Target, a bacterial gamma-glutamylcyclotransferase (possibly one domain of it): MHDAFHLFTYGSLRSGAAPARSLLRPCHRVGDGVVRGTLYDVGEYPALLLSGDDAVRGEIWRCPAGRLRELDRYEGVAEGLFRRAAVVVDGLACWVYVAGPRLGPRLVPEARVG

Starting binder, an antibody Fv with heavy chain (HC) and light chain (LC), each numbered sequentially from its first residue: VH: QVQLQQSGAELARPGASVKLSCKASGYTYTFYTMSWVKQRTGQGLEWIGENELDYGDTYHNEKFRGKATLTADKSSSTAYVQLSSLTSEDSAVYFCARSDDLGYLQYWGQGTLVTVSA VL: DVLMTQTPLSLPVSLGDQASISCRSSQSLQLKFSPSILEWYLQKPGQSPKLLIYKASNRASGVPDRFSGSGSGTDFTLKISRVEAEDLGVYYCFQNFHEPDTFGGGTKLEIK

Predicted structure:
């Protein structure tokens, strides 16, 4: 038995995007999913808020527990760039990276993605 | 410590197929991949592709799609690459390499020489 | 595919010299707060490749401290402060940030 978690991805950690290859290498892509929230284009990547009711499409991954520290580092959790939050996607508990306080000034109405 | 033992040298004719194996021992963690790397004599290294061994996911360099088929047997901790429709361009040493849980190719097999000649 | 360009292709040295090998990628090997995902391997004659450096600058276990990696984004350097006979062989940079994984063309470190 191995400790694992599920991750919902909607941006740079999606299959086919850099750096999903490197960061998700030991992970298994379970399938697609949808979360409710608001997606913003903040330049180099999108950022999600779980407030709002837009359908935000993404992927569900199953990852070994040890991967979580590297993902948090990549997403700049300690720097306040993104924050790890819990969601339920099709009955499955997942982590998701949502906009952290450092991105707050960039989450303007004009940056919203439909 | 993880050790990778590859199958012996292959001598084949053009048009044939060969199946190379790489057996892992000393397994100490889950969620790892086995990569395959080609090296022609006097040439550099080319990444062929990899298997993720728990779920059987495979990833191929598009250059080798149709040439190299990657499979694995989790119960024996053995990965395979089958090379089909062999030509002289396939004559090379083929290495297997296993990632650690951080994705680095830490463990390498000794290589298997494939010689394709008429 | 990401092109990994190494220079020089051949680097003749005397034992005890400092050696410096360059690797340039056609695309950035980092995003957000990740380190650059760039590795260095040494292949000695007749042997399998051996991991030297990961994440551009971290030495793998058992690698002497005369090896150092530096650089970020697209430009990377491997340095050997005092070349020893066991350091001779071909050095490859490798990226697995962009699909597919790609190696540089290699740099042969050899005696003058």
């Amino acid at each position: 038995m191995h400790d694992a978690f599920h991750l919902f991805t909607y941006g740079s950690l999606r299959s086919g995007a850099a750096p999903a290859r490197s960061l998700l290498r030991p992970c298994h892509r379970v399938g697609d999913g949808v979360v409710r929230g608001t997606l913003y284009d903040v330049g180099e990547y999108p950022a999600l808020l779980l407030s709002g009711d837009d359908a935000v499409r993404g992927e569900i991954w199953r990852c070994p527990a040890g991967r979580l520290r590297e993902l948090d580092r990549y997403e700049g959790v300690a720097e306040g760039l993104f924050r790890r939050a819990a969601v339920v996607v099709d009955g499955l508990a997942c982590w998701v990276y949502v906009a952290g306080p450092r991105l707050g000034p960039r989450l303007v109405p004009e940056a919203r993605v439909g | 410590q993880v050790q990778l033992q590859q199958s012996g040298a292959e001598l084949a004719r053009p048009g044939a197929s060969v199946k190379l194996s790489c057996k892992a021992s000393g397994y100490t963690y889950t969620f790892y991949t086995m990569s395959w790397v080609k090296q022609r004599t006097g040439q550099g290294l080319e990444w062929i592709g990899e298997n993720e061994l728990d779920y059987g996911d495979t990833y191929h360099n598009e250059k080798f799609r149709g040439k190299a088929t990657l499979t694995a047997d989790k119960s024996s901790s053995t990965a395979y690459v089958q090379l089909s429709s062999l030509t002289s361009e396939d004559s090379a040493v083929y290495f297997c390499a296993r990632s650690d849980d951080l994705g680095y190719l830490q463990y390498w097999g000794q290589g298997t020489l494939v010689t394709v000649s008429a | 595919d990401v092109l990994m360009t190494q220079t020089p292709l051949s680097l003749p040295v005397s034992l005890g010299d400092q050696a410096s090998i360059s690797c340039r990628s056609s695309q950035s090997l980092q995003l957000k707060f990740s380190p650059s995902i760039l590795e260095w391997y040494l292949q000695k004659p007749g042997q399998s490749p051996k991991l030297l450096i990961y994440k551009a600058s971290n030495r793998a276990s058992g690698v002497p401290d005369r090896f150092s990696g530096s650089g970020s984004g697209t430009d990377f350097t491997l340095k050997i402060s005092r070349v020893e006979a066991e350091d001779l062989g071909v050095y490859y940079c490798f990226q697995n940030f962009h699909e597919p994984d790609t190696f540089g063309g290699g740099t042969k470190l050899e005696i003058k």

Nothing below was measured: the structures are models, and every verdict on binding was read from a computed estimate of the interface.

The first variant paired two swaps on the starting design, HC G103R and LC K32R. HC G103 had offered only a backbone H-bond to target R25. LC K32 formed a salt bridge with target E75, H-bonded to S12 and lay against Y45, Y74, L81 and F82. Seemingly, the G103R/K32R variant's predicted affinity for the target was higher than that of the running best, so both swaps went into the template, the best design so far. HC R103 now packed against R25 and P26, despite the like charge of R25. LC R32 kept the E75 salt bridge and H-bonded to the backbone of Y74. A side chain where glycine had none probably helped, but the pair was not separated here.

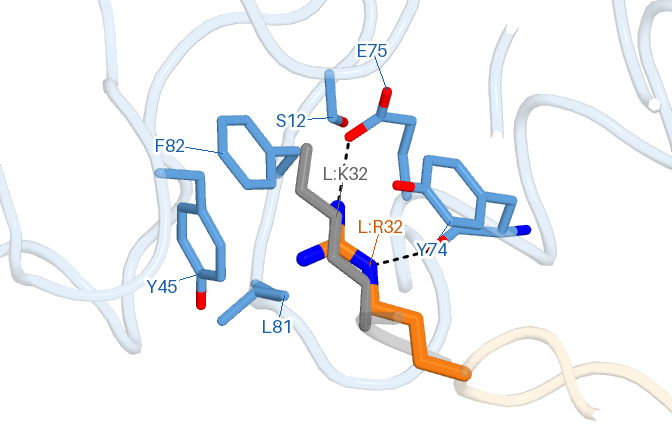
LC K32R beside target residues S12, Y45, Y74, E75, L81 and F82, with the old side chain in gray, the new one in orange and the target in blue. Throughout, dashed lines are the polar contacts of just the one model drawn; the text goes by what most predictions agree on, which may be fewer bonds.

The next variant carried HC F31Y and HC D101E. F31 packed on target A4, R62 and P64. D101 sat against P64, G66 and R67, with a side-chain H-bond to the backbone of G66 and a backbone H-bond to R67. Against the template, this variant tied on predicted affinity, and the template stayed as it was. Y31 gained an H-bond to the backbone of P26, while E101 kept its packing and its backbone H-bond but lost the link to G66. Both swaps were conservative, one keeping the aromatic ring and the other the negative charge, which may be why little changed.

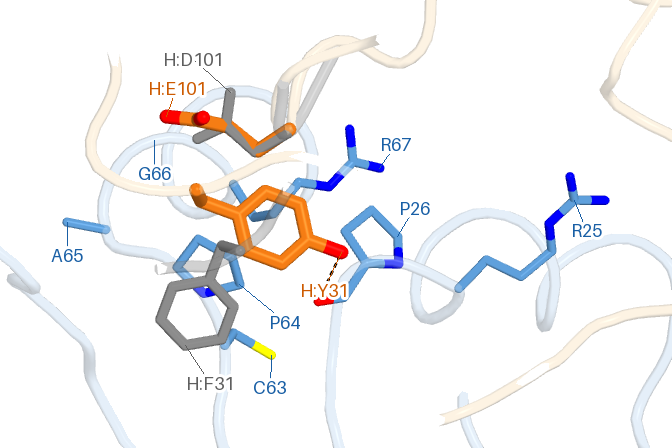
HC F31Y and HC D101E near target residues P26, P64, G66 and R67.

HC T30D and HC L102M were tried together. T30 had no steady contact with the target, and L102 only grazed R67. With T30D/L102M, the overall complex seemed just as tightly bound in the prediction, and neither swap was carried forward. D30 now packed on target H2, while M102 touched R67 as lightly as leucine had. Positions contributing this little probably leave little to gain or lose.

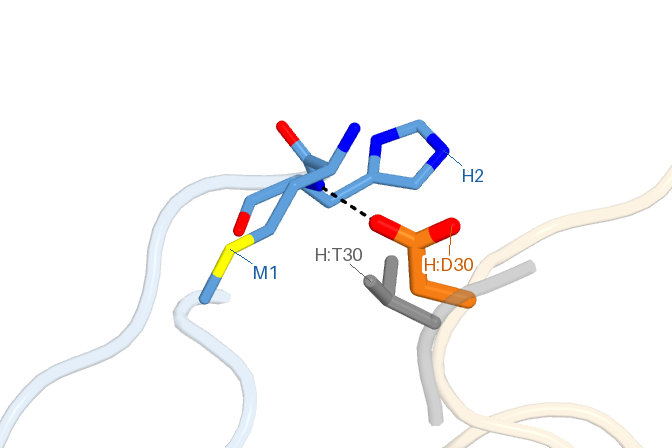
HC T30D beside target residues M1 and H2.

HC F31Y was then tested alone, from the same F31 contacts with target A4, R62 and P64. Checked in silico, it looked like a wash, and the template kept F31. Y31 packed on P64 only, and the H-bond to P26 modelled in the earlier pair did not reappear. Either aromatic ring seems adequate against the proline.

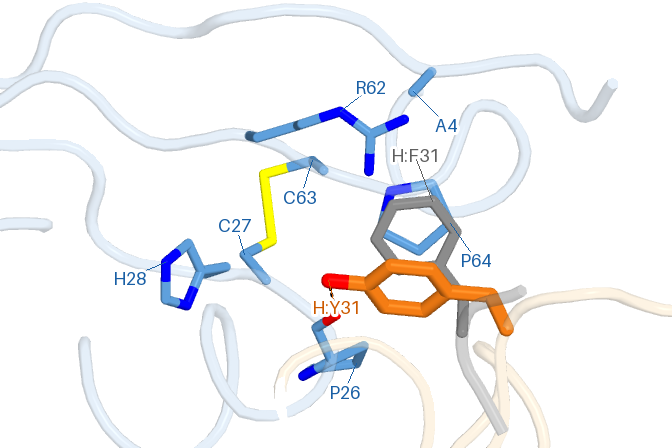
HC F31Y near target residues A4, P26, R62 and P64.

Next came HC D101M with LC R32H. D101 made the P64, G66 and R67 contacts already described; LC R32 held target E75 in a salt bridge and H-bonded to the backbone of Y74. Predicted binding after D101M/R32H was worse than that of the template, which stayed unchanged. M101 kept its packing and backbone H-bond, but H32 merely packed on Y45, E75 and L81, with no salt bridge. Losing that charge pairing may have hurt, though removing the acid at HC 101 could also have contributed.

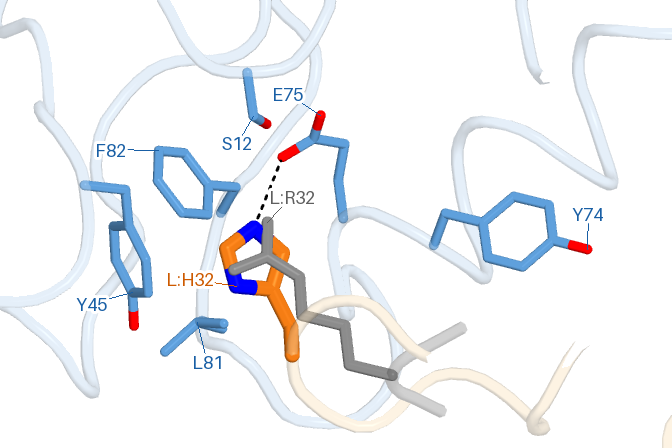
LC R32H beside target residues Y45, Y74, E75 and L81.

LC R32V and LC S34D followed as a pair. R32 was still paired with target E75, and S34 lightly touched R73 and Y74. According to the prediction, R32V/S34D made the binder much worse at holding the target, so both were dropped. Neither new side chain could be placed reliably in the model, so its contacts say little. Valine cannot replace arginine's positive charge opposite E75, a likely part of the loss, but the share due to S34D is unknown.

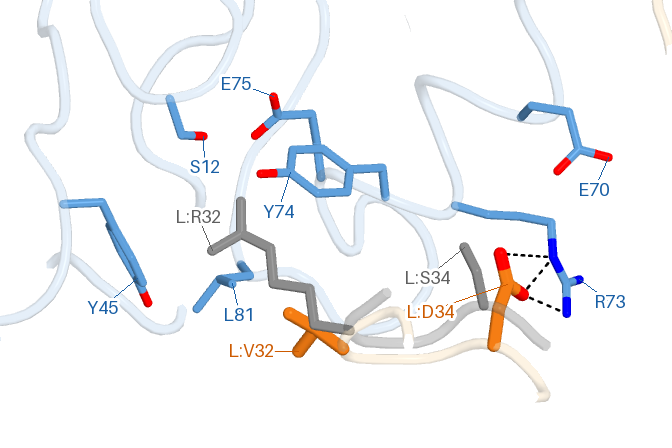
LC R32V and LC S34D near target residues E70, R73, Y74 and E75.

LC F97L was tested by itself. F97 packed on target S22. Seemingly, the F97L variant's predicted affinity, compared with that of the template, was higher, and L97 was carried forward. Leucine packed on P19 and made a backbone H-bond to S22. Nearby, LC L31 reached A20 and LC H98 reached P19. A smaller greasy side chain may simply fit this patch more closely.

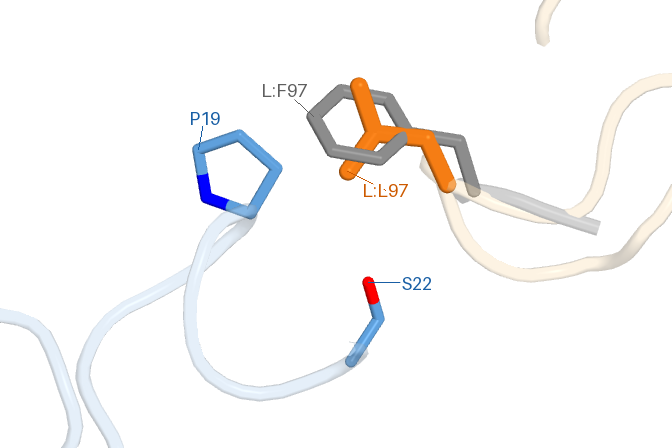
LC F97L beside target residues P19 and S22.

HC D57A and LC N96W were combined on the updated template. D57 H-bonded to target H28, and N96 lay only lightly against S22 and R25. Against the template, the D57A/N96W variant lost on predicted affinity, and neither swap was kept. A57 had no steady contact, while W96 offered just a backbone H-bond to R25. A new salt bridge from HC D54 to R62 did not rescue the design. Loss of the polar contact with H28 is one plausible cause, but the tryptophan cannot be excluded.

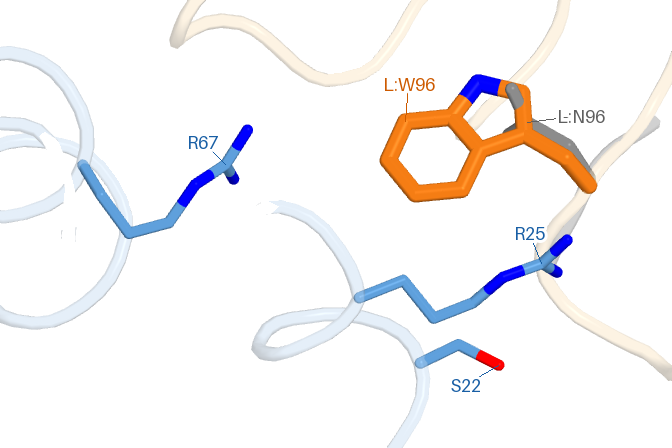
LC N96W near target residues S22, R25 and R67.

The following variant joined HC L102F to LC E99S. L102 brushed target G66, R67 and E70; E99 made salt bridges with R21 and R25. With L102F/E99S, the overall complex seemed far more loosely bound in the prediction, and the template was retained. F102 packed on E70, but S99 had no steady contact. An uncharged serine cannot pair with the two arginines, which probably accounts for some of the drop; the effect of F102 alone remains open.

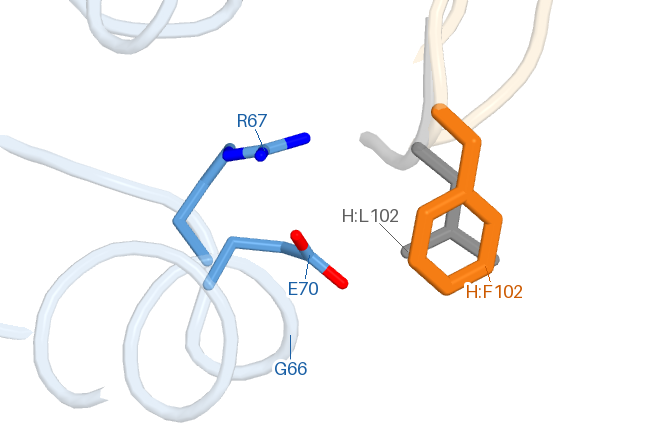
HC L102F beside target residues G66, R67 and E70.

HC F31Y returned alone, now in the presence of LC L97. F31 packed on target H2, A4 and P64. Checked in silico, it again looked like a wash, and F31 remained. Y31 packed on P64 alone. The contact with the proline is common to both versions and may be what matters most here.

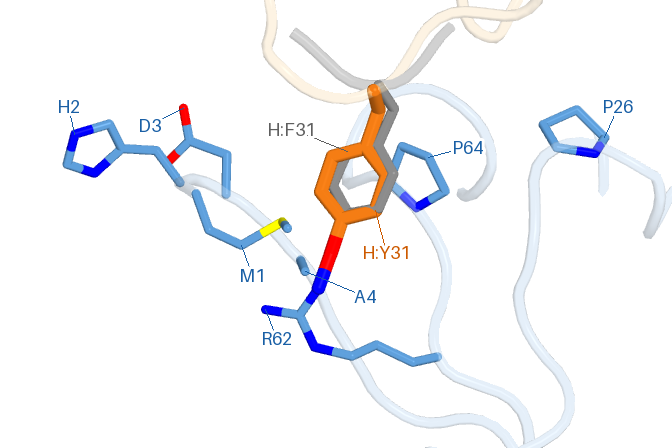
HC F31Y near target residues H2, A4, P26, R62 and P64.

HC R103Y was a single swap. R103 packed on target R25 and P26 and H-bonded to the backbone of S22. Predicted binding after R103Y was worse than that of the template, so arginine stayed. Y103 still packed on R25 and P26 and gained an H-bond to R25, but it lost the link to S22. HC D101 also lost its contacts with P64 and its H-bonds to G66 and R67. Those losses probably outweighed the relief of having one less positive charge near R25.

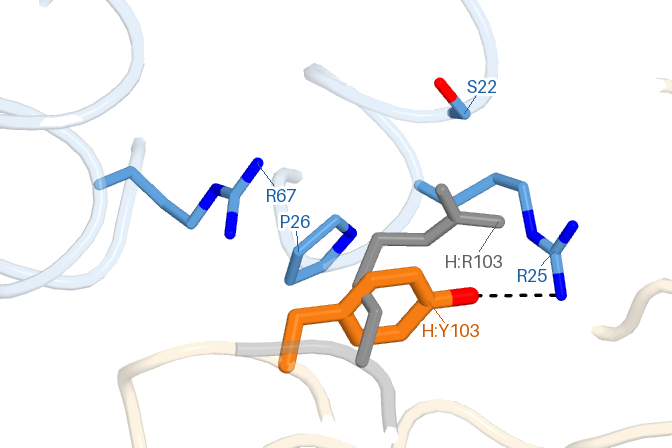
HC R103Y beside target residues S22, R25, P26 and R67.

HC Y59W and LC L31N were paired next. Y59 packed on target R25, and L31 sat among A20, L23 and Y74. According to the prediction, Y59W/L31N made the binder much worse at holding the target, and both were rejected. W59 still packed on R25, while N31 kept only Y74. Polar asparagine is a poor match for A20 and L23, a likely contributor, although the tryptophan was not tested separately.

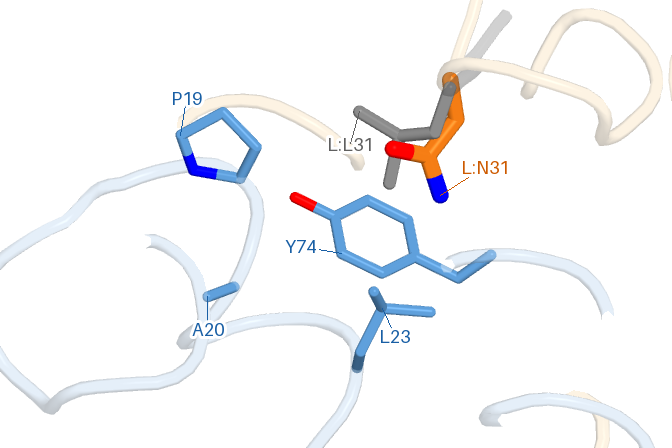
LC L31N near target residues P19, A20, L23 and Y74.

HC Y55H came with LC L97Y. Y55 packed on target H28 and R62; L97 packed on P19 and made a backbone H-bond to S22. Seemingly, the Y55H/L97Y variant's predicted affinity was far lower than that of the template, which was left alone. H55 kept H28 but not R62, and Y97 only skimmed A18 and S22. Both positions lost contact, so the damage cannot be assigned to either one.

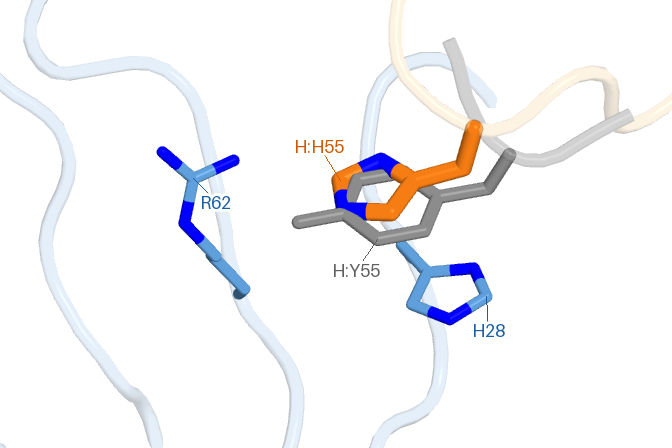
HC Y55H beside target residues H28 and R62.

HC D57R was tested on its own. D57 H-bonded to target H28. Against the template, the D57R variant lost heavily on predicted affinity, and D57 stayed. R57 instead H-bonded to the backbone of C27 and packed on W61. The contact with H28 was gone, as was the backbone H-bond from LC L97 to S22. A bulky positive side chain in place of a small acid seems poorly suited here.

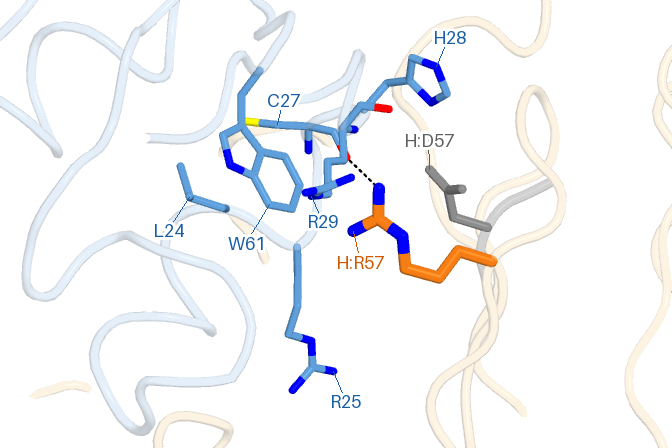
HC D57R near target residues C27, H28 and W61.

HC D101E returned, this time with LC S34L. D101 packed on target P64, G66 and R67 and H-bonded to G66 and R67; S34 H-bonded to the backbone of Y74. With D101E/S34L, the overall complex seemed more tightly bound in the prediction, and both swaps entered the template. E101 kept its packing and its backbone H-bond to R67. L34 packed on L23, E70, R73 and Y74. The added hydrophobic contact probably helped, though leucine was never tried without E101.

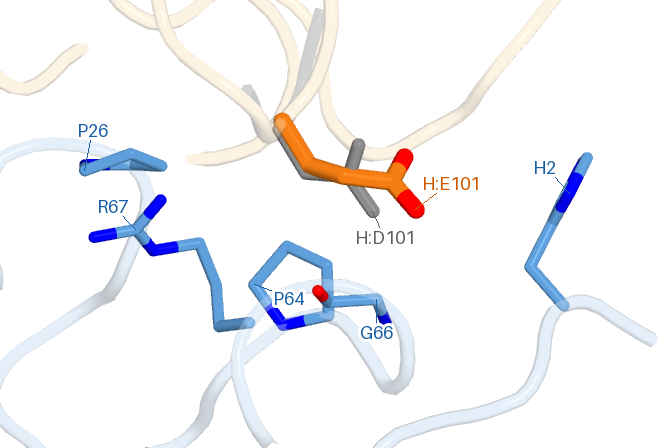
HC D101E beside target residues P64, G66 and R67.

The best design overall carried HC D101E, HC G103R, LC K32R, LC S34L and LC F97L, and was predicted to bind far better than the start: VH: QVQLQQSGAELARPGASVKLSCKASGYTYTFYTMSWVKQRTGQGLEWIGENELDYGDTYHNEKFRGKATLTADKSSSTAYVQLSSLTSEDSAVYFCARSDELRYLQYWGQGTLVTVSA VL: DVLMTQTPLSLPVSLGDQASISCRSSQSLQLRFLPSILEWYLQKPGQSPKLLIYKASNRASGVPDRFSGSGSGTDFTLKISRVEAEDLGVYYCFQNLHEPDTFGGGTKLEIK

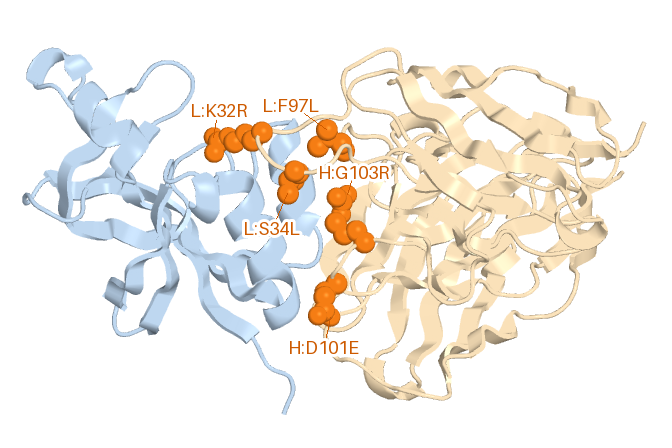
The whole final complex, with the target in pale blue, the binder in pale orange and the side chains that differ from the start as orange spheres.

The predictions favor a binder that matches this target's charges. Target R21 and R25 call for acids, supplied by HC E50, LC E99 and LC D101; only E99 was challenged, and in a pair. Target E75 calls for a positive charge at LC 32, where both variants lacking arginine scored worse, each alongside another swap. HC 57 should stay a small acid facing H28: arginine alone was strongly disfavored, and alanine fared poorly in a pair.

Near P19 and S22, leucine at LC 97 was favored over phenylalanine in a direct test. Leucines at LC 31 and LC 34 suit the patch around L23 and Y74, though that evidence comes from pairs. HC 103 favors arginine over tyrosine, despite R25 nearby. HC 101 accepts either acid, while methionine appeared only in a losing pair. An aromatic ring suits HC 31, with phenylalanine and tyrosine equivalent, and HC Y55 is best left in place against H28 and R62 until it is tested alone.

The main things to avoid are removing acids that face the arginines, putting a positive charge at HC 57, and placing polar side chains against the greasy patch around A20 and L23.